# Designing a minibinder against FlaF

The target is the flagellar biosynthesis regulator FlaF from Alphaproteobacteria.

Target sequence: MYQLSYAEHLADNPKDSRDRERLALEHAVGLLQKAEVAGARSKESVEALGFVGKLWNAFIQDLVDPENDLSDVLRADLLSIGLWIIKEAALIRSGQSQNFRGVIEICSMIRDRLK

Starting binder sequence: MTLVELFERLAEKIEADDSLPEEGKENMREFLEFLREHLPDVEVSEDYDEEDLDEMVEAYKSIFQ

The predicted pose of the binder on its target:
Amino acid sequence: MYQLSYAEHLADNPKDSRDRERLALEHAVGLLQKAEVAGARSKESVEALGFVGKLWNAFIQDLVDPENDLSDVLRADLLSIGLWIIKEAALIRSGQSQNFRGVIEICSMIRDRLK
Amino acid sequence: MTLVELFERLAEKIEADDSLPEEGKENMREFLEFLREHLPDVEVSEDYDEEDLDEMVEAYKSIFQ
Repeated sequence: MYQLSYAEHLADNPKDSRDRERLALEHAVGLLQKAEVAGARSKESVEALGFVGKLWNAFIQDLVDPENDLSDVLRADLLSIGLWIIKEAALIRSGQSQNFRGVIEICSMIRDRLK
Repeated sequence: MTLVELFERLAEKIEADDSLPEEGKENMREFLEFLREHLPDVEVSEDYDEEDLDEMVEAYKSIFQ
């Protein structure tokens, strides 16, 4: 249980919250890249989609919190993206999609914006 | 279909929704331009139906209410 719990432990400083999020997205991208090579039915796919789902659920919970420091416009944009990622990951898990590339590109873009 | 095309459909619903303030509509226009500039070729599955889009609209609106 080190994934998000470990990142949350590192967030004793507000500046470290963005680093925690960036590192989590970097890990998700790595898992997704392995899953893309191994295929949608692989153990790598199960691991990557599970991590991505947990990560984006946590982001969504932060984004809908009215005490969130992010602007309403940024929160709305990221919430829309997060719901798309959750749906896309579910479609891959059920065998209705193999679109790891789309999820990789979005997670990478957001990771890079959190620098 | 592309992520841009999905968000174009979302933007149409947002523009038509009279309960959403102009700030929210303008923001989606700007975000769509951002997606077009940076992520024009990202693909999404075609299994998004109107219920999926309605859920996305309601989540988007909740931020501005």

All structures and binding effects here come from computation, not measurement.

## Mutant 1

What do F31L and Y60N do to the starting binder?

Result: Computed binding goes down sharply. In the parent sequence, binder F31 rests against target D77 and I81, and binder Y60 against target A76. The mutant has no reliable predicted pose. Losing two aromatic rings probably costs packing, though their effects cannot be separated.

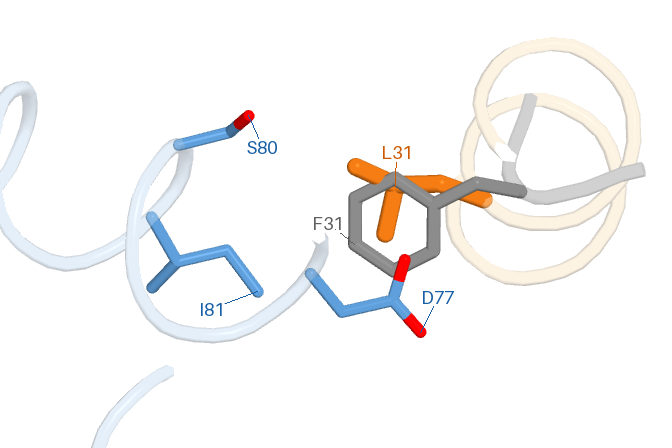
F31L beside target D77, S80 and I81, with the old side chain gray, the new one orange and target residues blue. These views use one predicted model apiece and draw its polar contacts as dashes; the text follows the consensus of the predictions, so the two can differ.

## Mutant 2

How does the binder fare with S45Y and I63Y?

Result: There is a large drop in computed binding. Binder S45 originally hydrogen-bonds to target E88, while binder I63 nestles among target D72, R75, A76 and L79. Tyrosine may be too bulky at either site, but the mutant's placement is uncertain.

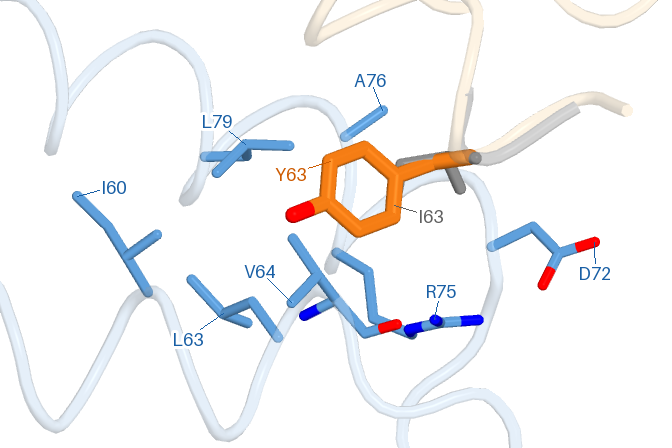
I63Y, overlaid on the parent's pose, near target D72, R75, A76 and L79.

## Mutant 3

What happens when A59L enlarges a side chain in the binder's third helix?

Result: Computed binding goes down. Alanine's methyl group meets target L79 in the parent sequence. Leucine may fit less easily in this version of the binder, although no dependable pose shows why.

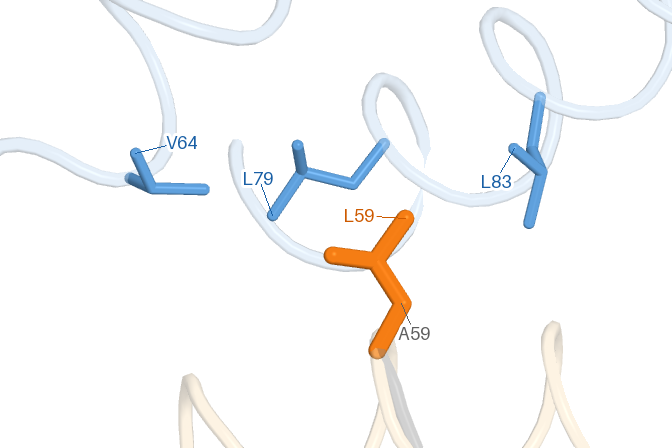
A59L with target V64, L79 and L83.

## Mutant 4

What follows from E23G and F31Y, both in the binder's second helix?

Result: The pair lowers computed binding. Binder E23 only grazes target V73, whereas binder F31 lies against target D77 and I81. The new contacts are uncertain. Glycine could loosen the helix, or tyrosine's hydroxyl could be awkward to bury.

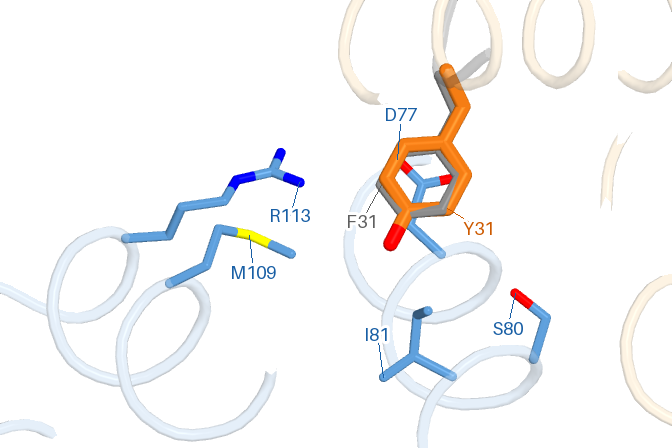
F31Y among target D77, S80, I81, M109 and R113.

## Mutant 5

Which way do F31I and D52T move computed binding?

Result: It goes down. The substitutions remove the ring facing target D77 and I81 and the charge that forms a salt bridge with target K87. Either loss could matter, and the mutant cannot be placed with confidence.

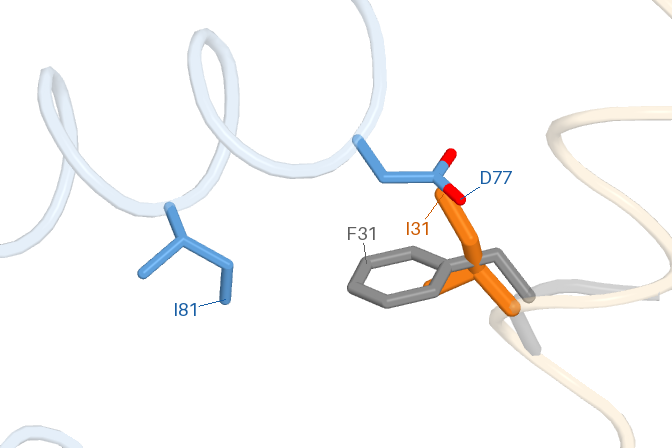
F31I, superimposed on the parent's pose, beside target D77 and I81.

## Mutant 6

What is the effect of L3P and L6H in the binder's first helix?

Result: Computed binding falls. Both leucines originally contact target W84, and binder L3 also reaches target I106. No trustworthy pose emerges, but proline and the more polar histidine plausibly cover this hydrophobic patch less well.

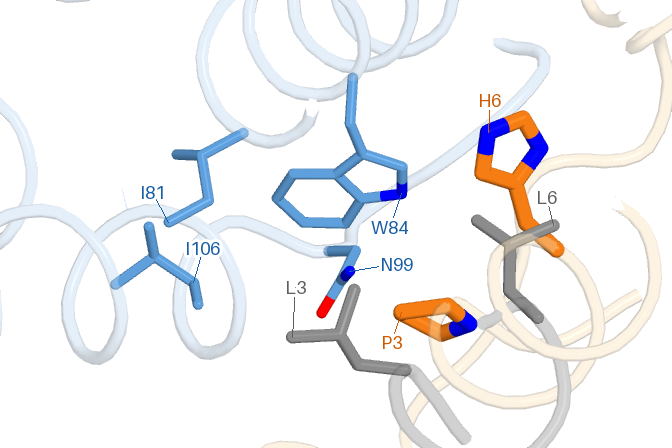
L3P and L6H with target I81, W84, N99 and I106.

## Mutant 7

Does it matter if D52E lengthens an acidic side chain in the binder's third helix?

Result: Computed binding goes up sharply, and this mutant becomes the parent sequence. Glutamate keeps the salt bridge to target K87 but no longer packs against it. Binder V42 gains contact with target W84, binder E46 with target L91, and binder S45 adds a hydrogen bond to target S97. Binder Y48 loses hydrogen bonds to target W84 and E88. The extra reach may let the neighbouring loop resettle while preserving the charge pair.

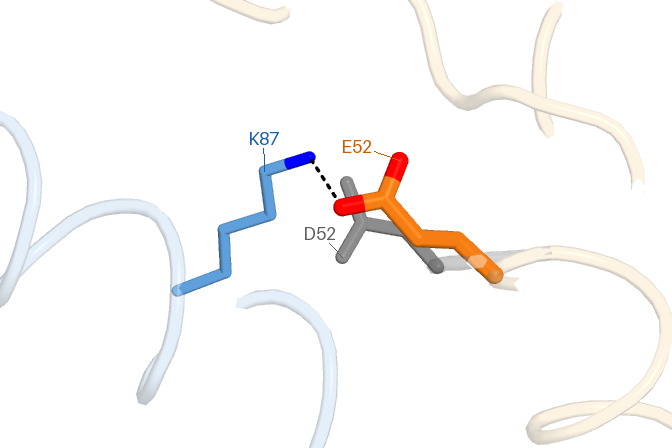
D52E beside target K87.

## Mutant 8

With D52E carried forward, what does L10M do in the first helix?

Result: Computed binding is essentially unchanged, so the parent sequence keeps L10. Leucine and methionine both merely brush target S80, suggesting that this position contributes little to the interface.

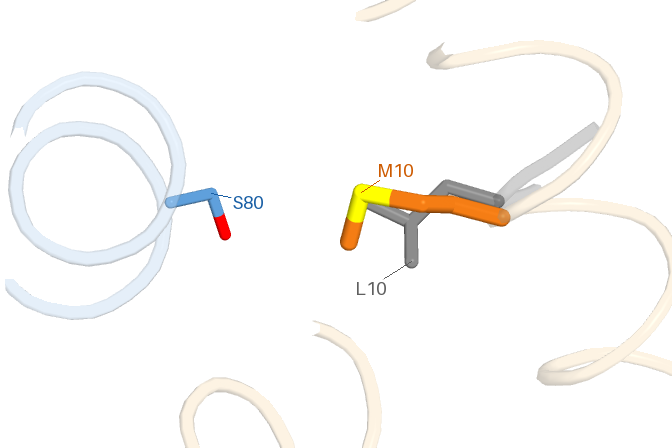
L10M beside target S80.

## Mutant 9

How does the parent sequence respond to A59W?

Result: Computed binding drops steeply. Alanine contacts target L79, while tryptophan spreads across target V64, L79 and L83. The added contacts do not explain the loss, though accommodating such a large ring may strain the fit.

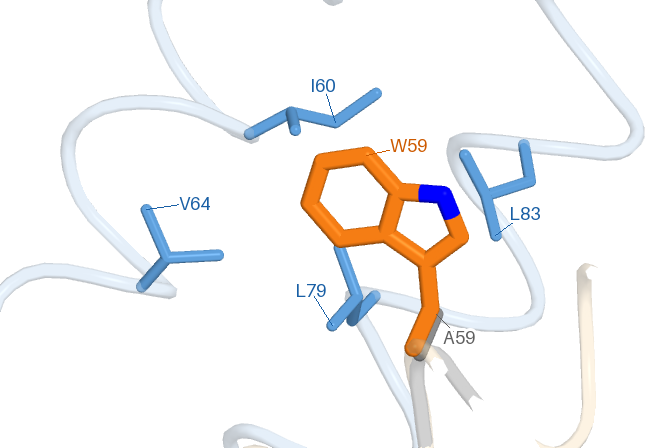
A59W among target I60, V64, L79 and L83.

## Mutant 10

What comes of N27M and F34W in the binder's second helix?

Result: Together they send computed binding far down. Binder N27 hydrogen-bonds to target D77 and the backbone of target V73, which methionine's side chain cannot do. Binder F34 lies against target M109 and R113, where tryptophan may be too large. Without a reliable pose, both explanations remain tentative.

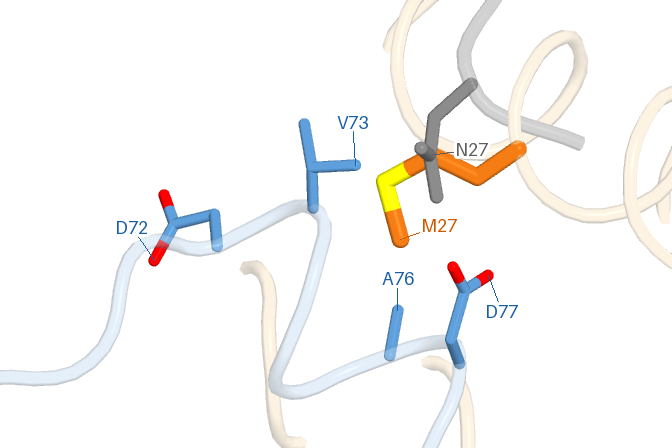
N27M near target D72, V73, A76 and D77.

## Mutant 11

What if the binder takes A59I?

Result: Computed binding goes down by a wide margin. The side chain's contact shifts from target L79 to L83. Isoleucine branches next to the backbone, which may suit this helical site poorly.

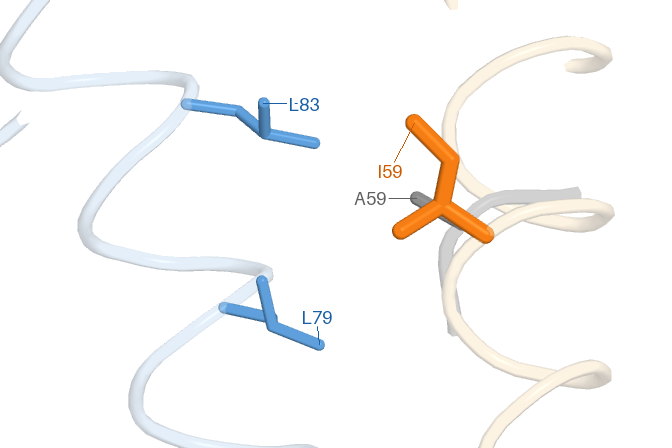
A59I with target L79 and L83.

## Mutant 12

What happens when F7L and F34I make two aromatic binder residues aliphatic?

Result: A steep fall in computed binding follows. Binder F7 sits against target S80 and I81, which leucine hardly reaches. Binder F34 contacts target M109 and R113, whereas isoleucine only skims the latter. Binder L35 and L39 gain contacts nearby, apparently too little to replace the rings, and binder N27 loses its hydrogen bond to the backbone of target V73.

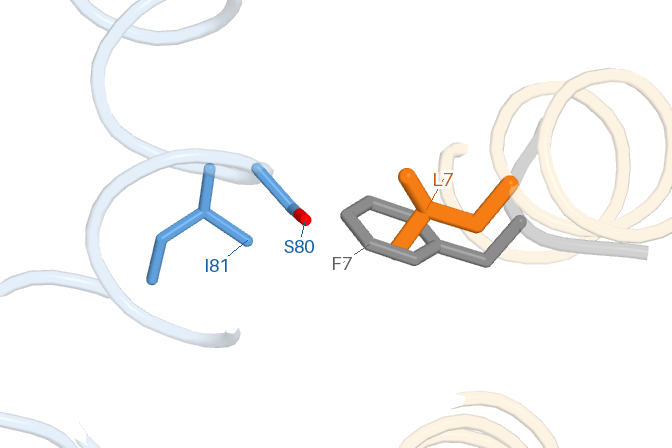
F7L beside target S80 and I81.

## Mutant 13

How do L6A and I63E affect the binder?

Result: Computed binding declines sharply. Binder E63 forms a salt bridge with target R75 but loses isoleucine's contact with target D72, while binder A6 meets target W84, which leucine only grazes in this parent. Elsewhere, binder N27, V42 and M56 lose interactions with target V73, W84 and S80, respectively. Placing a charge against target A76 and L79 may cost more than the bridge returns, but L6A could also contribute.

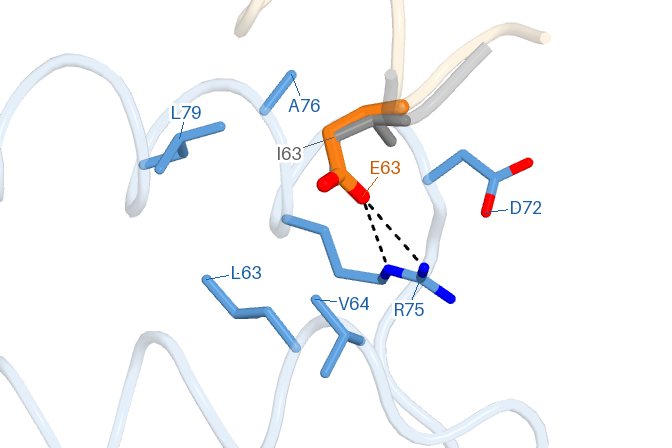
I63E among target D72, R75, A76 and L79.

## Mutant 14

What does V42Y do in the loop between the binder's second and third helices?

Result: It takes computed binding a long way down. Valine fits against target W84, G102 and E105. Glycine allows a close approach that may leave no room for tyrosine, although the mutant's pose is unresolved.

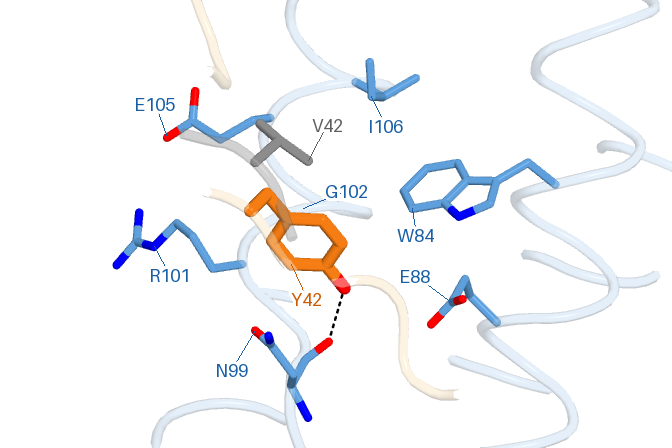
V42Y near target W84, G102, E105 and I106.

## Mutant 15

How does the parent sequence fare with L39F and A59L?

Result: Computed binding goes up, and both substitutions join D52E in the parent sequence. In the binder's loop, L39 contacts target M109, while F39 also covers target E105 and I106. Binder L59 keeps alanine's contact with target L79 and adds target L83. Among other shifts, binder L3 gains target I81, binder F34 loses target R113, and binder E23 nears the like-charged target D72.

Since A59L alone lowers computed binding in the starting binder, L39F may drive the gain. However, E52 is now present too, so neither substitution can be credited separately.

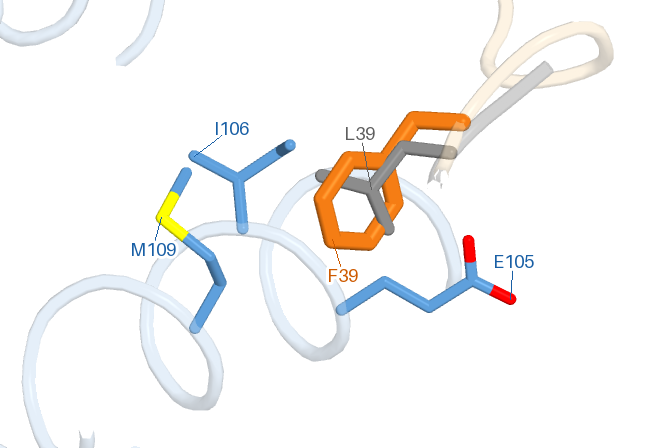
L39F with target E105, I106 and M109.

## Mutant 16

What is the outcome of V44A and Y48F in the binder's loop?

Result: Computed binding rises, and both substitutions are kept. Binder V44 leans on target W84, whereas alanine only lightly touches target W84, E88 and N99. Binder F48 preserves tyrosine's packing against target W84 and K87. Nearby, binder E43 gains packing against target N99, while binder F39, V42 and E46 each give up some packing. The hydroxyl may be dispensable because Y48 has already lost hydrogen bonds with D52E, but the contacts do not clearly explain the gain.

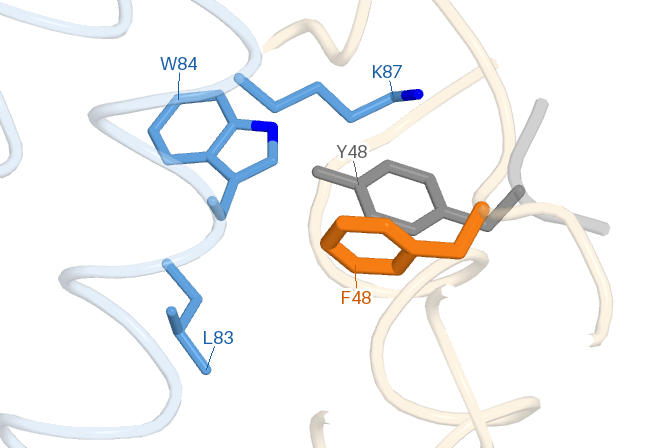
Y48F beside target L83, W84 and K87.

## What FlaF wants from a binder

The best design is mutant 16, carrying L39F, V44A, Y48F, D52E and A59L. Its computed binding is far above that of the starting binder, and its interface is confidently predicted.

Final sequence: MTLVELFERLAEKIEADDSLPEEGKENMREFLEFLREHFPDVEASEDFDEEELDEMVELYKSIFQ

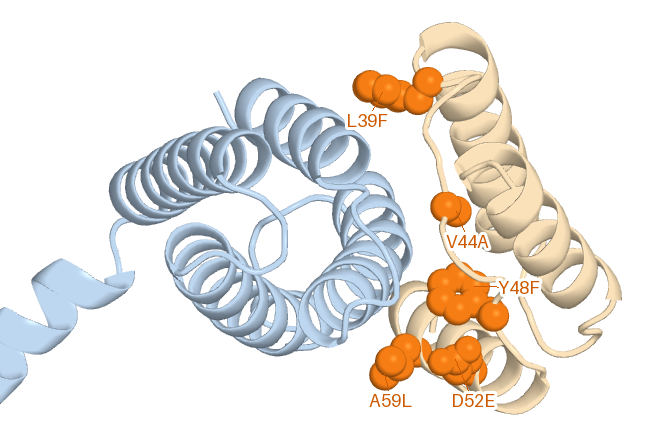
The final complex, with the target pale blue, the binder pale orange and side chains that differ from the start as orange spheres.

The predictions favor hydrophobic cover along the target's helices. Binder F7 and F31 lie against target I81, binder F34 and F39 against target M109, and binder L3 and F48 against target W84. In the binder's third helix, M56 and L59 meet target L83, and I63 covers target A76 and L79.

They also favor specific polar partners: glutamate over aspartate at binder position 52 for target K87, with binder N27 and S45 retained to hydrogen-bond to target D77 and E88, respectively.

The clearest things to avoid are tyrosine at binder position 42 and tryptophan or isoleucine at 59, where even leucine is favored only alongside other substitutions. Evidence from paired substitutions also argues against replacing binder F7, F31 or F34, or putting a ring or a charge at binder position 63. Extra contacts or a new salt bridge do not by themselves ensure that computed binding goes up.